Substitutions in an antibody Fv against a bacterial DUF2283 protein

Target, a DUF2283 domain-containing protein: MKIEYDKEADALYIQLREAYVSDNIDIEEGITVDLDEKRHIVGIEVLDASKKLSLKDLVNITIENLPIEKVETSTV

Starting Fv: VH: QVQLQESGAGLVKPSETLSLTCGVAGGSIRSKYWSWIRQPPGKGLEWIGEILHTGATNYNPSLKSRVTISVDTSKSQFSLKLSSVTAADTAVYYCARTKGLVFLPGYFEYWGQGTLVTVSS VL: DIQMTQSPSILSASVGDRVTITCRASQSINRYLAWYQQKPGKAPTLVIYDASKLQSGVPSRFSGTESGTEFTLTISSLQPDDFATYYCQQYHSLPLTFGQGTKLEIK

This is the structural model for those sequences.
């Protein structure tokens, strides 16, 4: 997952996966969803991002309840 | 339905500044890039540049030194100024809405009707 | 800058003909290509986007295909309303650029 911010445009892009973007749809003013050929979501563009969310909070991302299996490794 | 209408002087003298305004109705000026495109009589289309409601612009490098695009969100308008014009700048000028994203360029789904600007002494 | 080269410059055809107009990009643009129709004295109108997707309200006799950097617009059975000038436009990279146009005339 990749998040980009353009300061001049005040726009945030949240790329959920790497895929070819073939179309887009507006969910509401300033919120656009990018779609692939099969109309599955690739990413979300947020205009006026500094007015919709705290950009400073993006440096502190918390992921809760992520299932992580312990991986055992052998060393010499 | 988004509706676009160009307005401005149809005759400009050489070395002066071409100035046009595009009115946006039936949709939000805050939702997309807005472009200026021109077409010399009997010739093809040339993209001039685009603007977002924040004032962020992208210009065609071939015209960048002479072009200023501006936006007035309170009037739902955006404008073109092209300085130091010559006869080569005679064209039909169109405004258009770009269906693209800040991070991806786009194509033009809605166009104004166009306005002819003639540069003549 | 990405150059878009159209061929032919002028195409003469009759009602009912199948016609094909070609556009070549000077480099890879994926499928980021649009086709426009323009009638005399009018603004261009969008026909195709993403190389092959029909804009809403465009008749199904219009289609677009892509192979590498070569793009085609096809009209399967030409109608009187289809006589116009057609432009391709790439939107892969700035500056946005157009082909020089193909005028489709009645034979």

The site consists mainly of strands and loops rich in acidic residues. The binder's CDR-H3 lies over target Ala11, Tyr13 and Glu45, CDR-H2 covers target Ala9 and Leu47, and the light-chain loops gather around target Tyr20. Numbering is sequential along each chain. Every structure and outcome here is a computed prediction, with no affinity measurement behind it. Each mutant is made from and compared with the incumbent, the best design so far.

1. Light-chain Y32N, in CDR-L1, is predicted to be harmless but no improvement, so the starting Fv remains the incumbent. Tyr32 rests against target Tyr20 and hydrogen-bonds to the backbone of target Val21. Asn32 gives up both contacts but hydrogen-bonds to Tyr20, which may compensate.

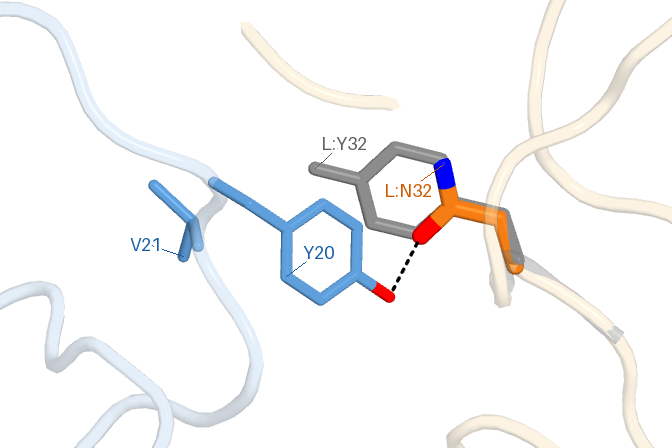
Light-chain Y32N beside target Tyr20 and Val21, with the old side chain gray, the new one orange and target residues blue. Only one of the repeated predictions is pictured each time, with dashes for its possible hydrogen bonds; the discussion ignores those that don't recur across predictions.

2. Heavy-chain Y107M, in CDR-H3, is strongly disfavored by the calculation. Tyr107 only grazes target Asp23, yet the methionine mutant cannot be placed reliably on the target. So slight a contact does not explain the loss; the ring may instead support the loop.

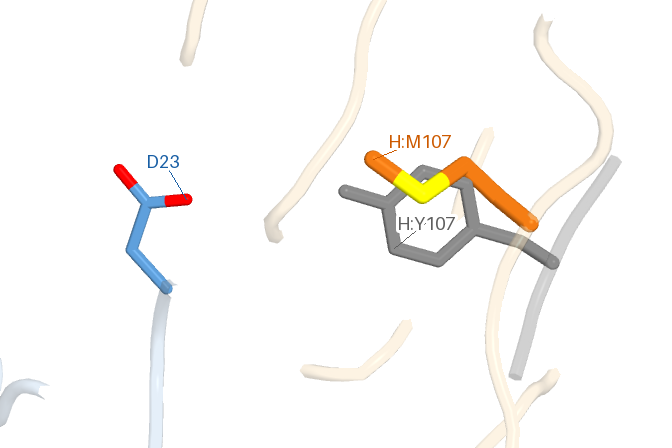
Heavy-chain Y107M near target Asp23.

3. Heavy-chain H53Y, in CDR-H2, is predicted to be very damaging. His53 lies against target Leu47 and Asp48 and hydrogen-bonds to the latter. With tyrosine, the modelled complex becomes uncertain. Its longer side chain probably cannot offer that bond from the same space.

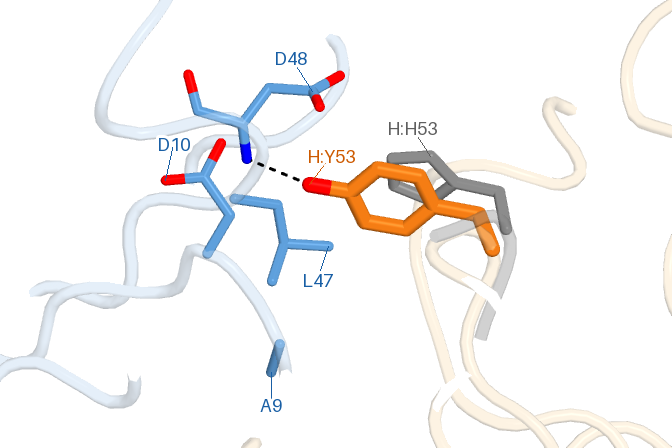
Heavy-chain H53Y with target Ala9, Asp10, Leu47 and Asp48.

4. For heavy-chain V102P, in CDR-H3, the predicted effect is strongly negative. Val102 nestles among target Asp6, Ala9, Ala11 and Glu45, and its backbone hydrogen-bonds to Glu45. The mutant has no dependable placement. Proline lacks an amide hydrogen and restricts the backbone, so it may both break that bond and distort the loop.

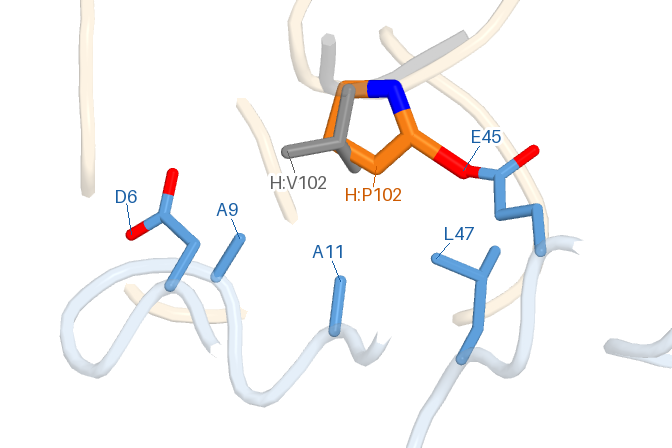
Heavy-chain V102P among target Asp6, Ala9, Ala11 and Glu45.

5. Light-chain R31S, in CDR-L1, is predicted to be harmful. Arg31 leans on target Tyr20 and forms a salt bridge with target Glu37, whereas serine merely brushes Tyr20. Light-chain Tyr49 also loses its hold on target Asp23. A new hydrogen bond from light-chain Lys53 to target Ser22 apparently does not make up the difference.

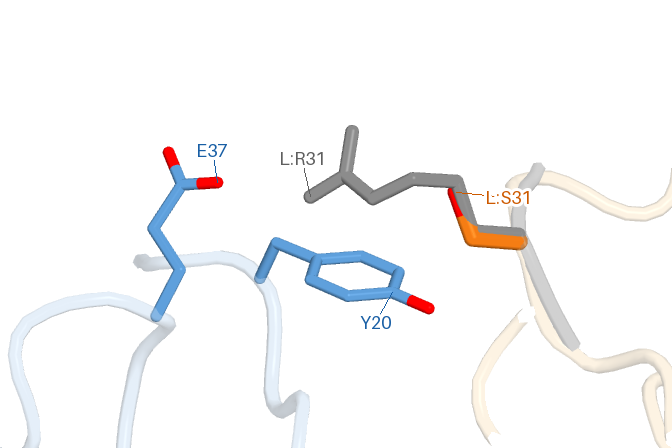
Light-chain R31S beside target Tyr20 and Glu37.

6. Light-chain Y32K is predicted to be tolerated, without displacing the incumbent. Lysine reproduces both the packing on target Tyr20 and the hydrogen bond to the target Val21 backbone. A long aliphatic stem with a polar tip seems an adequate stand-in for tyrosine here.

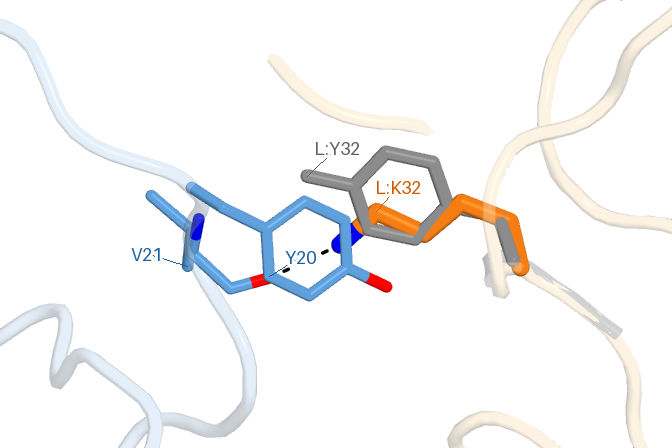
Light-chain Y32K with target Tyr20 and Val21.

7. The calculation strongly disfavors light-chain R31I. Isoleucine cannot replace arginine's salt bridge to target Glu37, and no convincing complex emerges. Serine also lacks the charge but costs less, suggesting an added penalty for branched, nonpolar bulk at this spot.

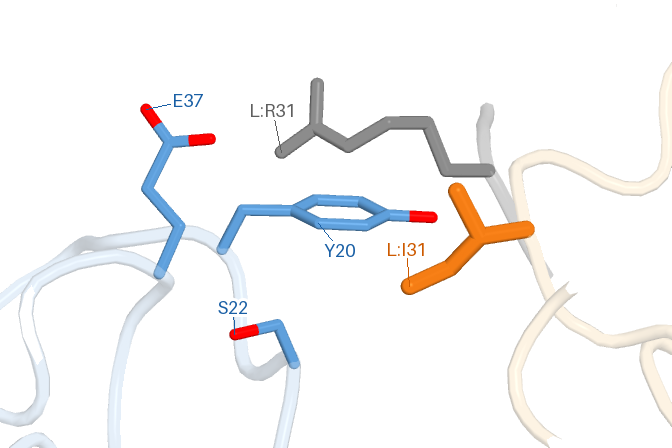
Light-chain R31I near target Tyr20, Ser22 and Glu37.

8. Light-chain Y49L, a framework substitution, is predicted to be damaging. Tyr49 touches target Asp23 and hydrogen-bonds to it, while leucine makes no lasting target contact. Its shorter reach and lack of a hydroxyl probably account for the loss.

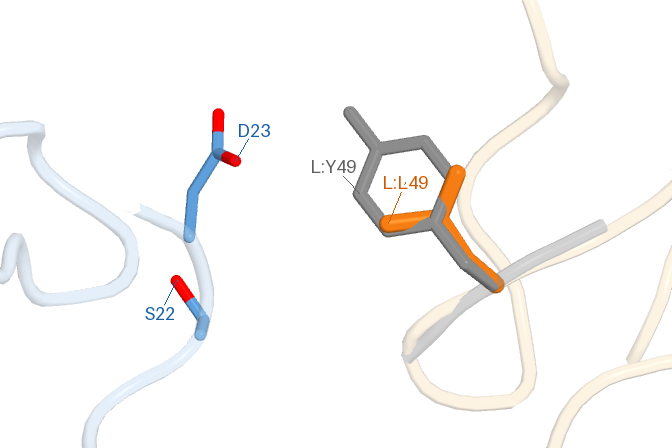
Light-chain Y49L beside target Ser22 and Asp23.

9. Heavy-chain T54A, in CDR-H2, is predicted to be very harmful. Thr54 hydrogen-bonds to the backbone of target Glu8 and sits against target Ala9. Alanine has no hydroxyl, and the mutant's position on the target is unresolved, suggesting that this small polar contact anchors the loop.

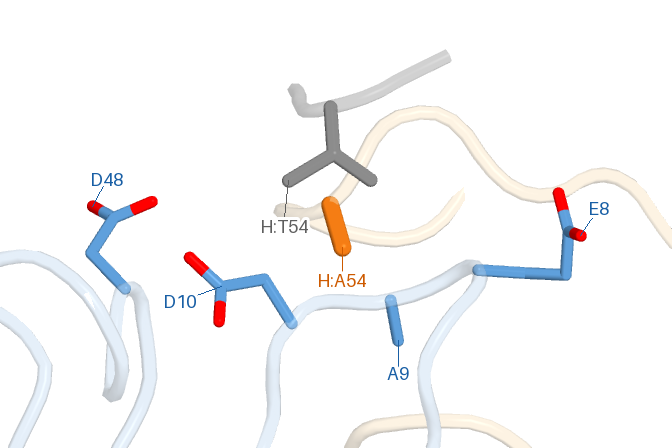
Heavy-chain T54A, laid onto the incumbent's pose, with target Glu8, Ala9, Asp10 and Asp48.

10. The predicted effect of heavy-chain Y107L is strongly negative. As with methionine, no reliable complex is found, and tyrosine's glancing contact with target Asp23 hardly explains why. Hydrophobicity alone appears insufficient; the ring or its hydroxyl may be needed within the Fv.

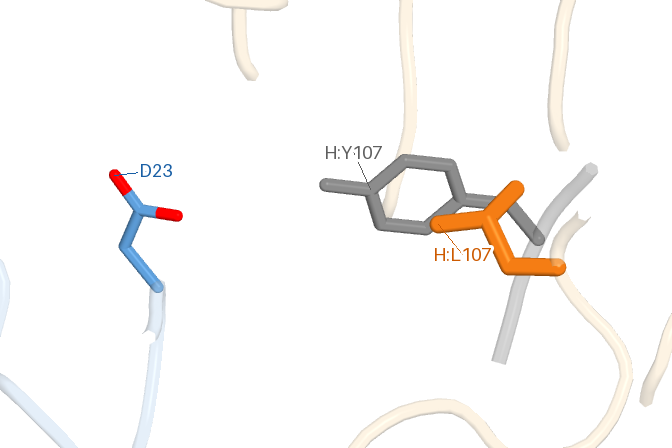
Heavy-chain Y107L near target Asp23.

11. Light-chain D50H, in CDR-L2, is heavily disfavored by the calculation. Asp50 hydrogen-bonds to target Tyr20 and fits against it and target Ser22. The mutant cannot be positioned with confidence, perhaps because the larger imidazole crowds these residues and substitutes poorly for a carboxylate acceptor.

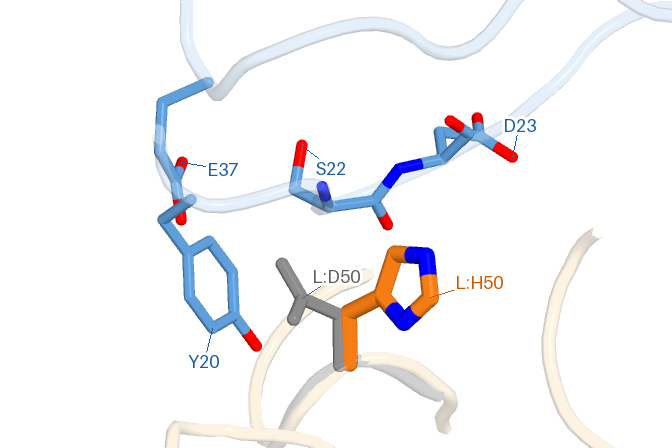
Light-chain D50H, laid onto the incumbent's pose, with target Tyr20, Ser22, Asp23 and Glu37.

12. Light-chain R31F is predicted to be severely damaging. Phenylalanine could in principle take over arginine's packing on target Tyr20, but it cannot pair with target Glu37, and the binding mode becomes uncertain. As with isoleucine, nonpolar bulk seems less suitable here than a small polar group.

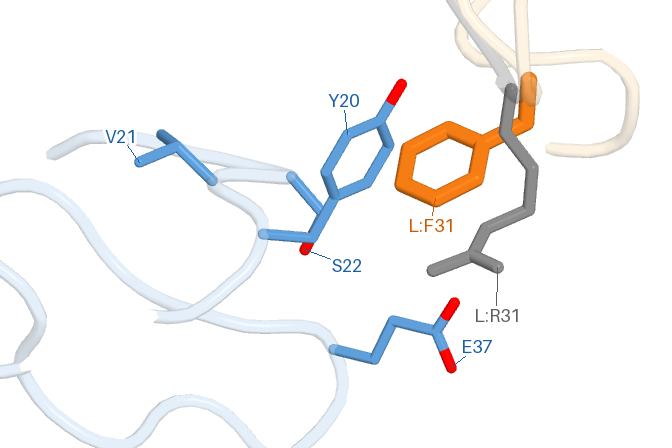
Light-chain R31F with target Tyr20, Val21, Ser22 and Glu37.

13. Light-chain Y32F has a large negative predicted effect. Tyr32 contacts target Tyr20 and hydrogen-bonds to target Val21, and removing just its hydroxyl leaves no trustworthy complex. The tolerated asparagine and lysine each keep a hydrogen bond to the target, so polarity appears to matter more than the ring.

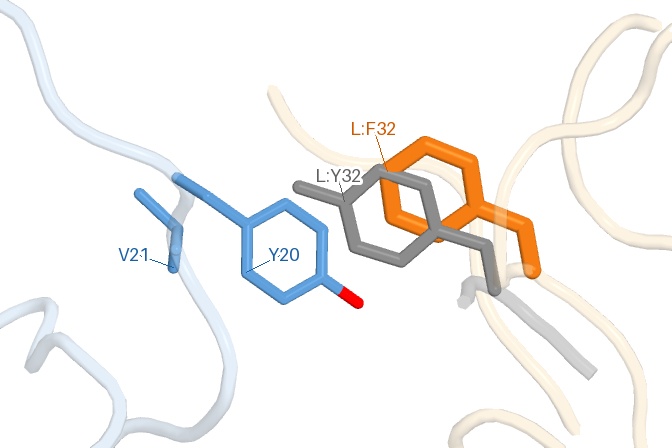
Light-chain Y32F beside target Tyr20 and Val21.

14. Heavy-chain L101T, in CDR-H3, is predicted to be helpful, and this mutant becomes the incumbent. Leu101 lies against target Thr32 and Glu45, while threonine retains only the Glu45 contact. No new interaction explains the gain, though a smaller, polar side chain may better suit this acidic surface.

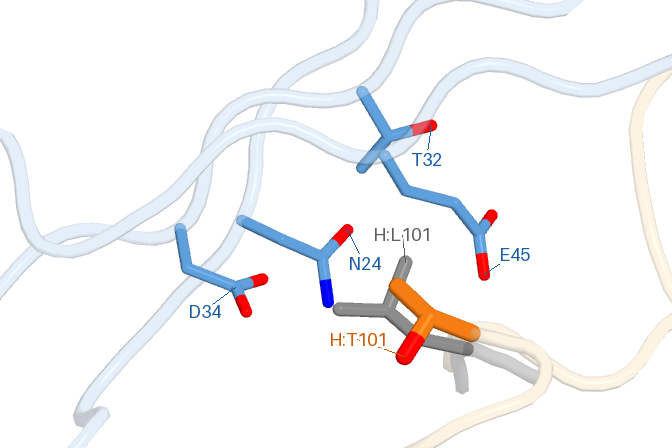
Heavy-chain L101T among target Asn24, Thr32, Asp34 and Glu45.

15. Heavy-chain L104R, also in CDR-H3, is favored by the calculation and is carried forward with L101T. Arginine preserves leucine's packing against target Val21 and adds a salt bridge to target Asp34. The likely benefit is that its stem does leucine's job while its charged tip reaches a carboxylate.

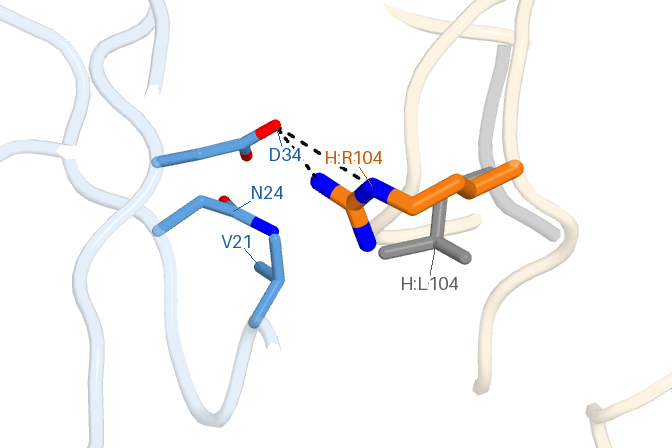
Heavy-chain L104R with target Val21, Asn24 and Asp34.

16. Heavy-chain T98N, near the start of CDR-H3, is predicted to be advantageous and joins the incumbent. Neither residue makes a steady target contact, but the heavy-chain neighbors shift. Lys99 trades packing on target Asn24 for a hydrogen bond to it through its own backbone, Thr101 picks up target Thr32, and Phe103 reaches target Glu45. The gain is probably indirect, through loop shape.

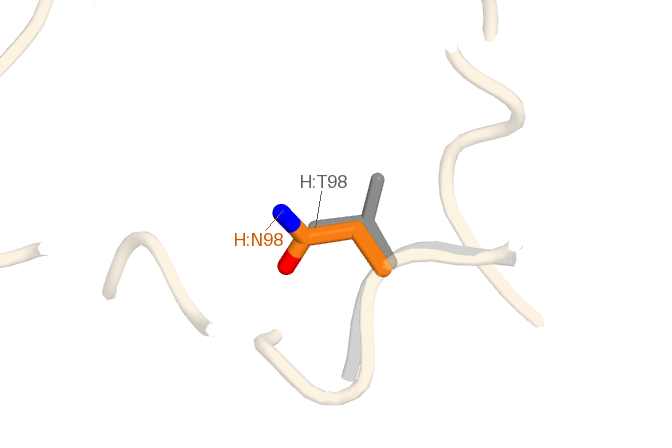
Heavy-chain T98N, with no target residue close enough to be drawn.

17. Heavy-chain G100L, in CDR-H3, is predicted to be very harmful. Both residues only skim target Asn24. Heavy-chain Lys99 loses its hydrogen bond to the Asn24 backbone, heavy-chain Ala56 leaves target Ala9, and heavy-chain Val102 exchanges target Asp6 for Leu47. Glycine's small size or backbone freedom may be what lets the loop seat properly.

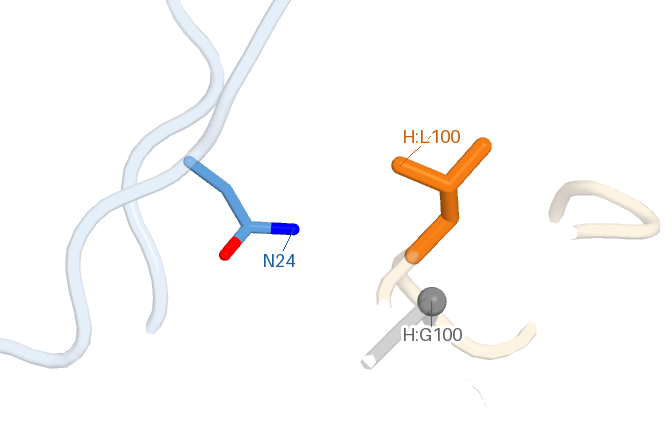
Heavy-chain G100L near target Asn24.

18. For heavy-chain K32R, in CDR-H1, the predicted effect is about neutral, and the incumbent stands. Arginine keeps lysine's salt bridge to target Asp26 and adds a hydrogen bond to target Asn24. Light-chain Asp50 also no longer sits close to the like-charged target Glu37. Neither change brings a clear gain, suggesting that the positive charge is what counts here.

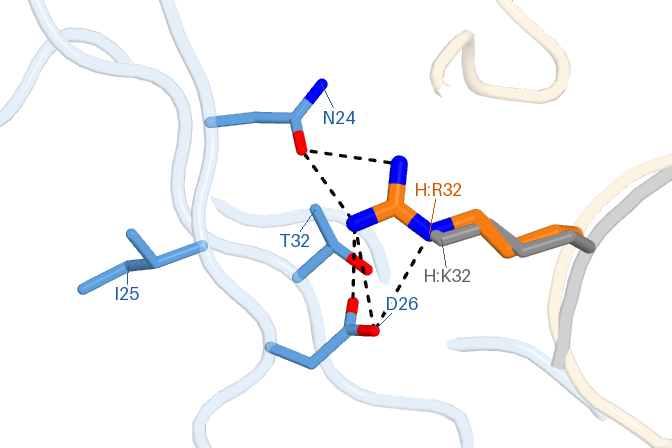
Heavy-chain K32R with target Asn24, Ile25, Asp26 and Thr32.

The best design overall carries heavy-chain T98N, L101T and L104R: VH: QVQLQESGAGLVKPSETLSLTCGVAGGSIRSKYWSWIRQPPGKGLEWIGEILHTGATNYNPSLKSRVTISVDTSKSQFSLKLSSVTAADTAVYYCARNKGTVFRPGYFEYWGQGTLVTVSS VL: DIQMTQSPSILSASVGDRVTITCRASQSINRYLAWYQQKPGKAPTLVIYDASKLQSGVPSRFSGTESGTEFTLTISSLQPDDFATYYCQQYHSLPLTFGQGTKLEIK

The calculation strongly favors it over the starting Fv, and its interface is modelled with confidence.

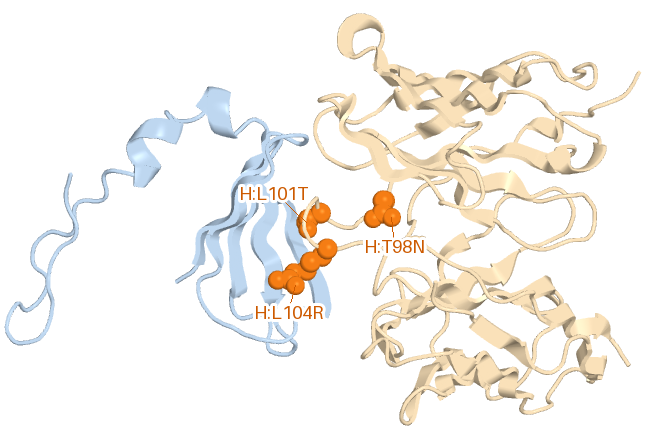
The final complex, with the target pale blue, the binder pale orange and heavy-chain T98N, L101T and L104R as orange spheres.

The predictions favor a CDR-H3 that combines nonpolar packing with charges matched to the target's acids. Heavy-chain Val102 and Phe103 cover the patch around target Ala11, while heavy-chain Lys99 and Arg104 pair with target Asp23 and Asp34. Among the residues tried, this loop does best with Asn98, Gly100, Thr101 and Tyr107. Elsewhere, the modelled interface relies on hydrogen bonds from heavy-chain His53 and Thr54, and accepts lysine or arginine at heavy-chain position 32, opposite target Asp26.

Around target Tyr20, the predictions favor light-chain Arg31, light-chain Asp50 and a hydrogen-bonding side chain at light-chain position 32. Light-chain Tyr49 is preferred to leucine, although its contact with target Asp23 is absent from the final model. The predictions argue against replacing polar contacts with nonpolar side chains, enlarging heavy-chain His53 or light-chain Asp50, and burdening CDR-H3 with bulk at position 100 or proline at position 102.